Biochemist: The target is the PqqA binding protein of Pseudomonas entomophila: MSFDRQQVPAWRPGYRFQYEPAQKGHVLLYPEGMIKLNDSAGLIGGLIDGQRSVAAIIDELQQQFPGVPEVADDIEQFMEVARAEHWITLA

The starting design is an 81-residue minibinder: SSKKEEAEELWERIQKKAKELAKELLKEGNSIDDILHLIKKYLDNQAEYIDEILEGEGEVPMDVEKTLKEIEEILKELEAQ

Co-folded model of the target and the binder:
Amino acid sequence: MSFDRQQVPAWRPGYRFQYEPAQKGHVLLYPEGMIKLNDSAGLIGGLIDGQRSVAAIIDELQQQFPGVPEVADDIEQFMEVARAEHWITLA
Amino acid sequence: SSKKEEAEELWERIQKKAKELAKELLKEGNSIDDILHLIKKYLDNQAEYIDEILEGEGEVPMDVEKTLKEIEEILKELEAQ
Repeated sequence: MSFDRQQVPAWRPGYRFQYEPAQKGHVLLYPEGMIKLNDSAGLIGGLIDGQRSVAAIIDELQQQFPGVPEVADDIEQFMEVARAEHWITLA
Repeated sequence: SSKKEEAEELWERIQKKAKELAKELLKEGNSIDDILHLIKKYLDNQAEYIDEILEGEGEVPMDVEKTLKEIEEILKELEAQ
């Protein structure tokens, strides 16, 4: 079934997305600890600003990775997991 | 107030989580200095969040430096094993 790409993701209060040099990657800091993000989750998470829709994030990353057909599906999967894990809201 | 009680309980859980995170980072081969630097960022971020919850309605003692010293001692003890 199709994902509603007009939704706008935002980090929930208490969550902090940042790059950590000692971890050689992006992390998500939150009241229950730290989540290490893989490279694709780091790229997607870096575009979450509470203003940009999922469609806009897909467009931006497709431009950066032309010829990679799974980018949109990967982004939608990230958003669904992040919502289910209560990292983000989708409005 | 219930906001103060919630914040106190959350701060206690955050300190527990910080200690757990520090131990895991040590197992992964990070230096104690690198661990303490990251844990300080974690604690500072969460202390700011707790201040937002309180909205200036009371105080929760959040001594980040005391917690960092406790974590340092734990990590040195584990490293000596």

What is the site like?

Structural biologist: It spans target loop residues P13 to Y15 and P31 to G33, strand residues R16, Q18, E20, L29, Y30, M34 and K36, and helical A22 and Q23. All structures and binding changes here are computed predictions, unconfirmed by measurement.

Biochemist: The first trial is I50V, in binder helix 2. Would it count as affinity maturation?

Structural biologist: The starting design has no reliable docking position, so I50 has no assignable contacts. And no, predicted affinity stays flat. The variant, one methyl group smaller, is just as hard to place.

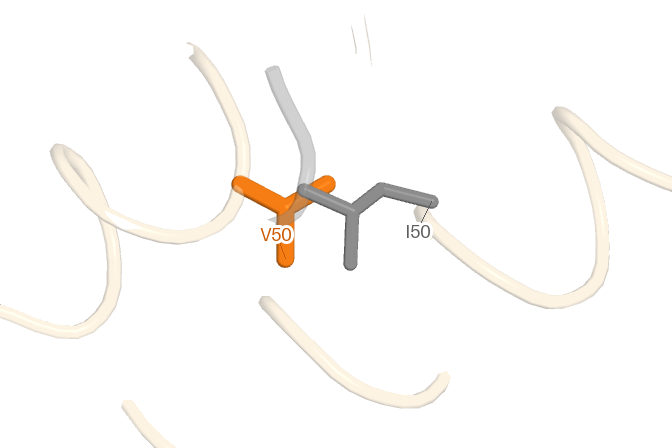
I50V, with the old side chain gray and the new orange; target residues, blue in close-ups, are too distant to appear here. Here and below, any dashes link polar atoms that lie close in one sampled model; the description keeps to bonds found in a majority of the models.

Biochemist: Your verdict on N30M, in the binder's loop: tighter, looser or the same?

Structural biologist: N30 likewise has no defined partner. The prediction is the same, equally poor. A hydrophobic side chain here still gives no settled complex.

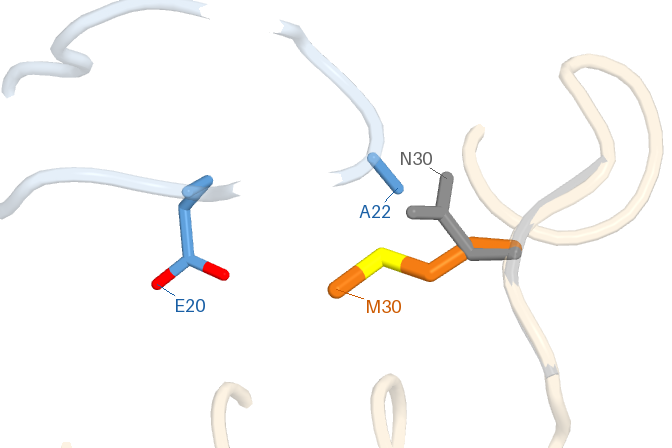
N30M near target E20 and A22, with the old binder laid onto the new pose.

Biochemist: How does the L38E variant, altered in helix 2, bind compared with the parent sequence?

Structural biologist: L38's contacts are also undefined, and the variant is predicted to bind just as poorly. Adding a charge leaves the docking uncertain, so the parent sequence stands.

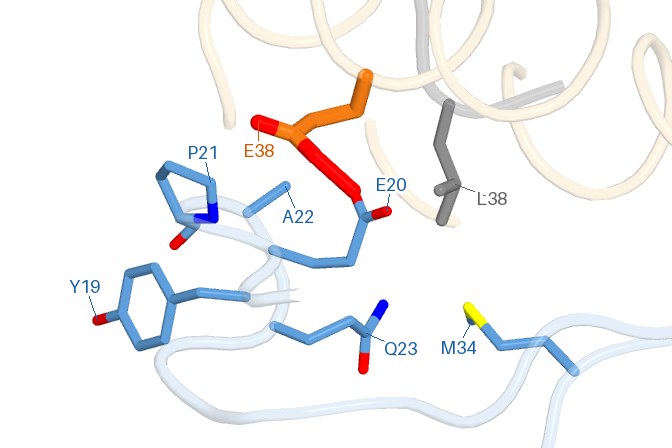
L38E with target Y19 through Q23 and M34.

Biochemist: How does N45F, also in helix 2, alter the interaction?

Structural biologist: N45 has no assignable contacts either. The predicted interaction is enhanced, and N45F enters the parent sequence. The binder now takes a defined position, with F45 against target G14, Y15 and R16. Phenylalanine probably fits that patch better than asparagine's amide does.

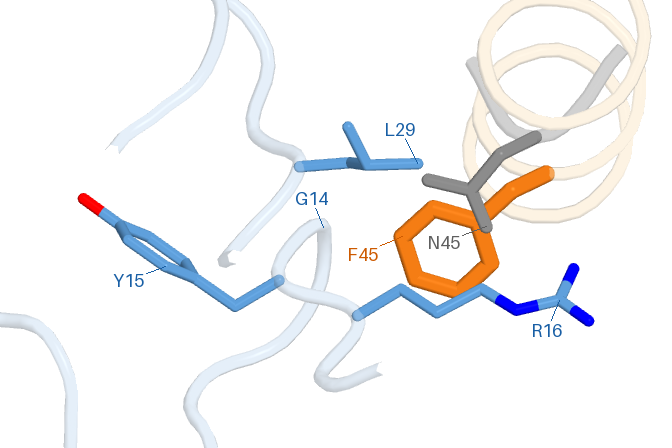
N45F with target G14, Y15, R16 and L29.

Biochemist: Would D34W, in helix 2, mature affinity?

Structural biologist: D34 rests against target A22. No, predicted affinity erodes sharply, and the defined docking is lost. An indole may be too bulky for so close an approach to the target helix.

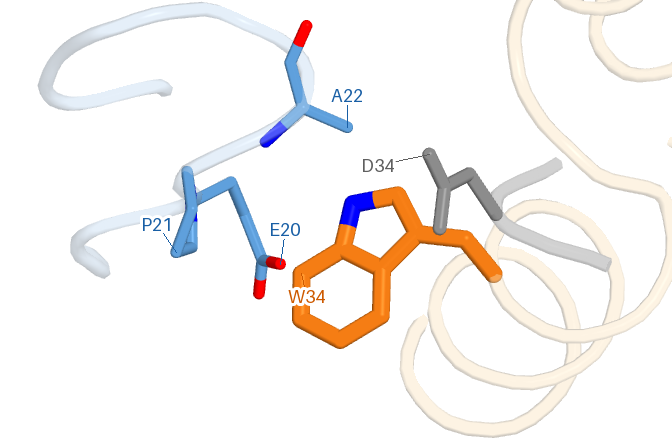
D34W with target E20, P21 and A22.

Biochemist: And F45P: tighter, looser or the same?

Structural biologist: F45 covers target G14, Y15 and R16. Binding is predicted to be far looser, with no dependable complex. Proline lacks a backbone amide hydrogen and probably distorts helix 2.

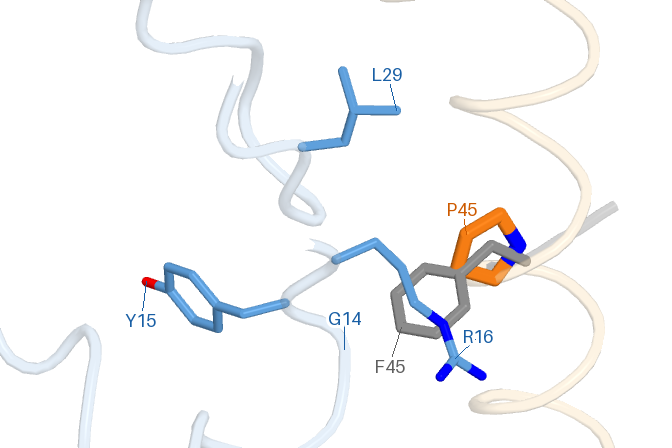
F45P with target G14, Y15, R16 and L29.

Biochemist: How does L21M, in helix 1, compare with the parent sequence?

Structural biologist: L21 touches target M34. The variant is predicted to bind more tightly, and the substitution is kept. M21 lies against target G33, which binder K17 and Y42 now also reach. Flexible, unbranched methionine may let both helices settle around this glycine, which has no side chain to hold them off.

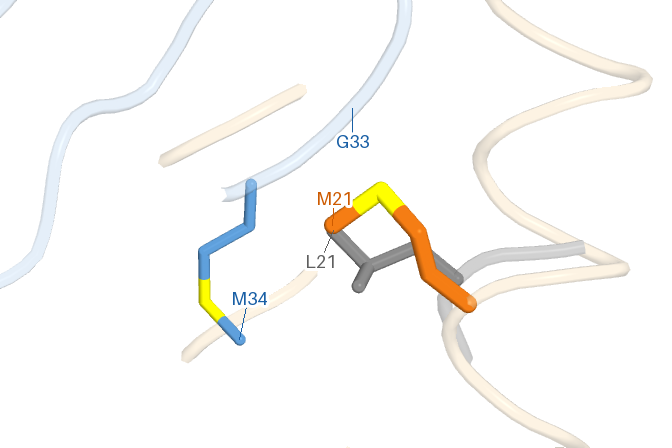
L21M with target G33 and M34.

Biochemist: What does Y42W, in helix 2, do to the interaction?

Structural biologist: Y42 contacts target L29 and G33 and hydrogen-bonds to the backbone of Y30 and P31. The modelled interaction is greatly diminished, and the binder can no longer be placed reliably. Tryptophan is larger and lacks the hydroxyl, so it probably cannot reproduce tyrosine's fit against that backbone.

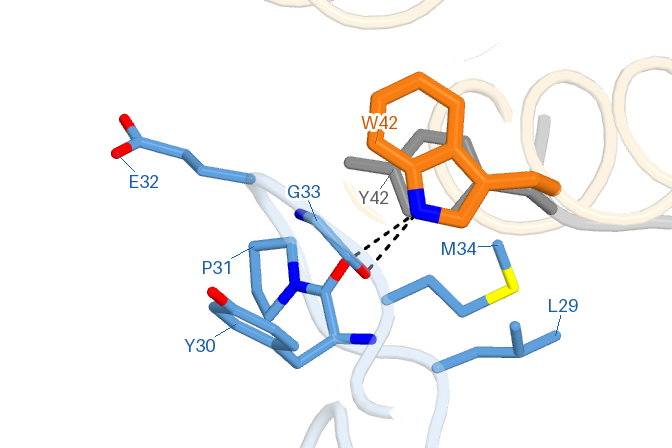
Y42W with target L29 through M34.

Biochemist: Is K17H, in helix 1, an affinity-maturing substitution?

Structural biologist: K17 lies along target E32 and G33. Yes, predicted affinity rises greatly, and K17H is carried forward. H17 touches E32, while binder M21 gains target M34 and binder Y42 adds a hydrogen bond to the G33 backbone. Lysine shows no salt bridge to E32, so its charge may matter little, and the shorter histidine may let its neighbours seat better.

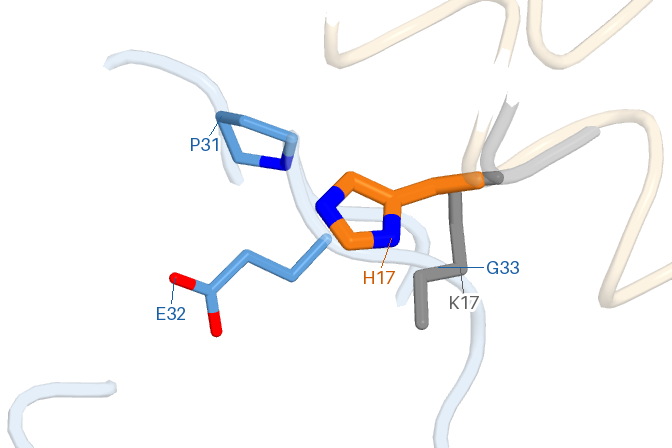
K17H with target P31, E32 and G33.

Biochemist: What is the verdict on F45M?

Structural biologist: F45 still meets target G14, Y15 and R16. Predicted binding is about the same, so phenylalanine stays. Methionine keeps Y15 and R16 but loses G14, and binder E48 gains a salt bridge to R16, which may compensate.

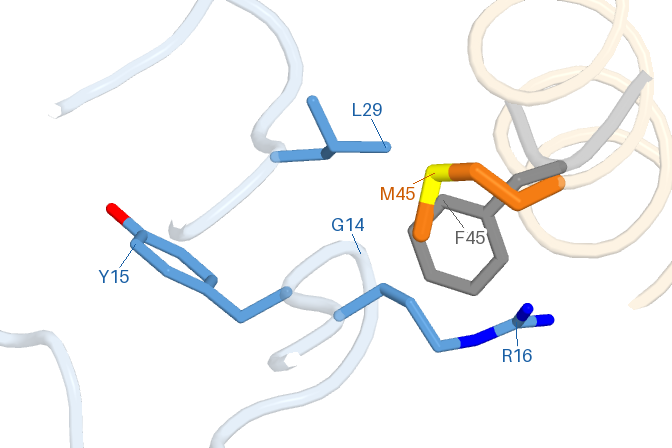
F45M with target G14, Y15, R16 and L29.

Biochemist: How does the Q46M variant, in helix 2, bind relative to the parent sequence?

Structural biologist: Q46 hydrogen-bonds to the backbone of target G14 and touches P31. The variant is expected to bind more tightly and becomes the parent sequence. M46 gives up that bond and nestles against target Y30 and P31. Nonpolar contact with those ring-bearing residues seems to outweigh the lost polar one.

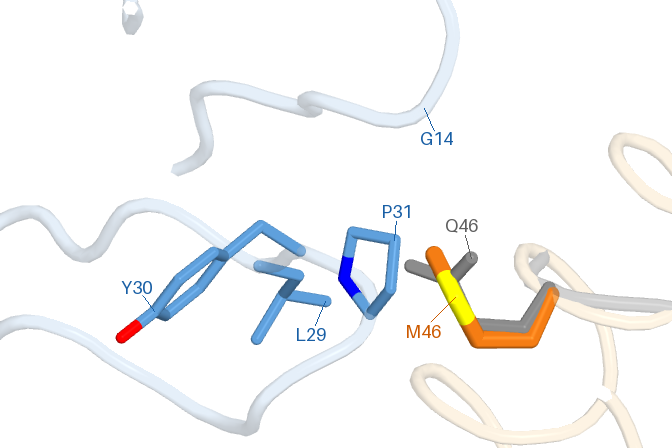
Q46M with target G14, L29, Y30 and P31.

Biochemist: How does L10Y, in helix 1, affect the interaction?

Structural biologist: L10 only grazes target P31. The predicted interaction is diminished, so leucine stays. Y10 finds no lasting partner, and although binder M46 gains target G14, binder I14 loses P31. The larger ring may shift how helix 1 meets that loop.

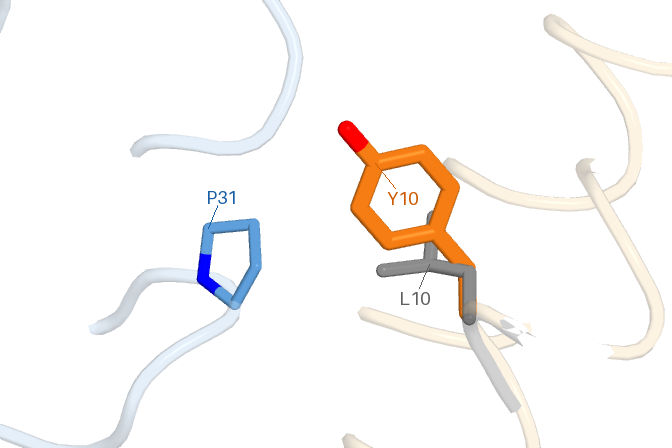
L10Y with target P31.

Biochemist: Would F45S mature affinity?

Structural biologist: It replaces the ring lying on target G14, Y15 and R16. No, computed affinity stays roughly flat, and F45 remains. Serine touches only R16, and binder Y42 loses its hydrogen bond to target G33, while binder E52 gains a salt bridge to R16. That may offset the losses; the ring appears dispensable in this parent sequence.

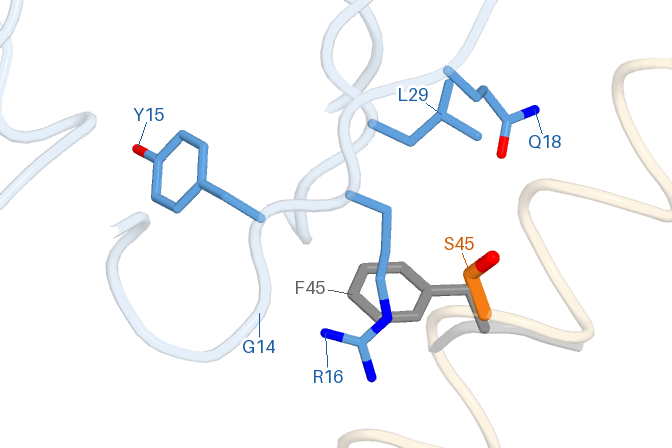
F45S with target G14, Y15, R16, Q18 and L29.

Biochemist: Is F45W tighter, looser or the same?

Structural biologist: The starting point is again F45 on target G14, Y15 and R16. The prediction is far looser. Tryptophan keeps those partners and binder H17 gains a hydrogen bond to the target E32 backbone, but binder Y49 loses target P31. Extra bulk may displace Y49, one helical turn away, though the contacts hardly explain so large a drop.

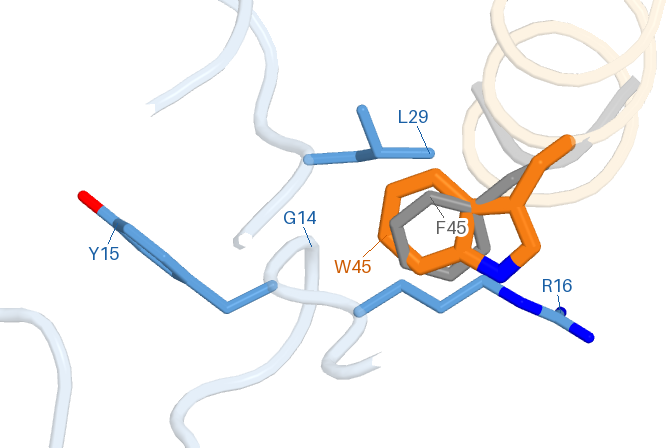
F45W with target G14, Y15, R16 and L29.

Biochemist: How does F45N compare with the parent sequence?

Structural biologist: It restores the original residue where F45 meets target G14, Y15 and R16. The variant is predicted to bind more weakly and is dropped. N45 touches R16 and hydrogen-bonds to target Q18, binder M46 reaches target L29, and binder E52 pairs with R16. Serine loses the same G14 and Y15 contacts and gains the same salt bridge without penalty, so the contacts don't explain the difference.

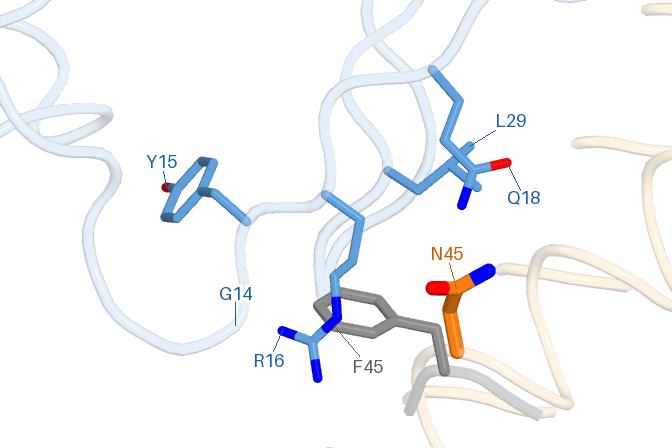
F45N with target G14, Y15, R16, Q18 and L29.

Biochemist: Which design is best overall?

Structural biologist: The one carrying K17H, L21M, N45F and Q46M, which has a confidently modelled interface and is predicted to bind far better than the start: SSKKEEAEELWERIQKHAKEMAKELLKEGNSIDDILHLIKKYLDFMAEYIDEILEGEGEVPMDVEKTLKEIEEILKELEAQ

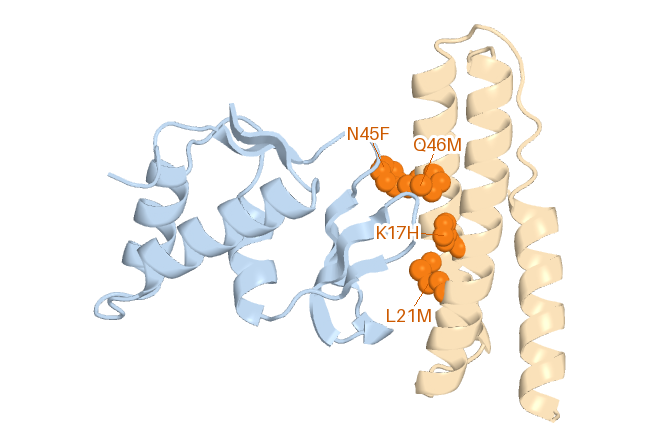
The final complex, with the target pale blue, the binder pale orange and side chains that differ from the start as orange spheres.

Biochemist: So what does this target want from a binder?

Structural biologist: The predictions favor two helices fitted closely around target L29 to M34. Central is a tyrosine at binder position 42, hydrogen-bonding to the backbone of target Y30, P31 and G33. Around it they favor histidine over lysine at 17, against target E32, and flexible, nonpolar methionines at 21, against G33 and M34, and at 46, against Y30 and P31. Binder I14 and Y49 also cover P31, and losing either contact accompanies weaker predicted binding.

At binder position 45, facing target G14 to R16, phenylalanine suits, while methionine and serine do about as well in the improved backgrounds.

Elsewhere, binder E28 and K41 form salt bridges with target K36 and E20 respectively, binder N30 hydrogen-bonds to Q23, and binder L38 touches E20 and M34, though no trial tests these contacts in a docked design.

The predictions disfavor tryptophan at binder positions 34, 42 and 45, tyrosine at 10, and proline or asparagine at 45. Close fit seems to matter more here than added bulk.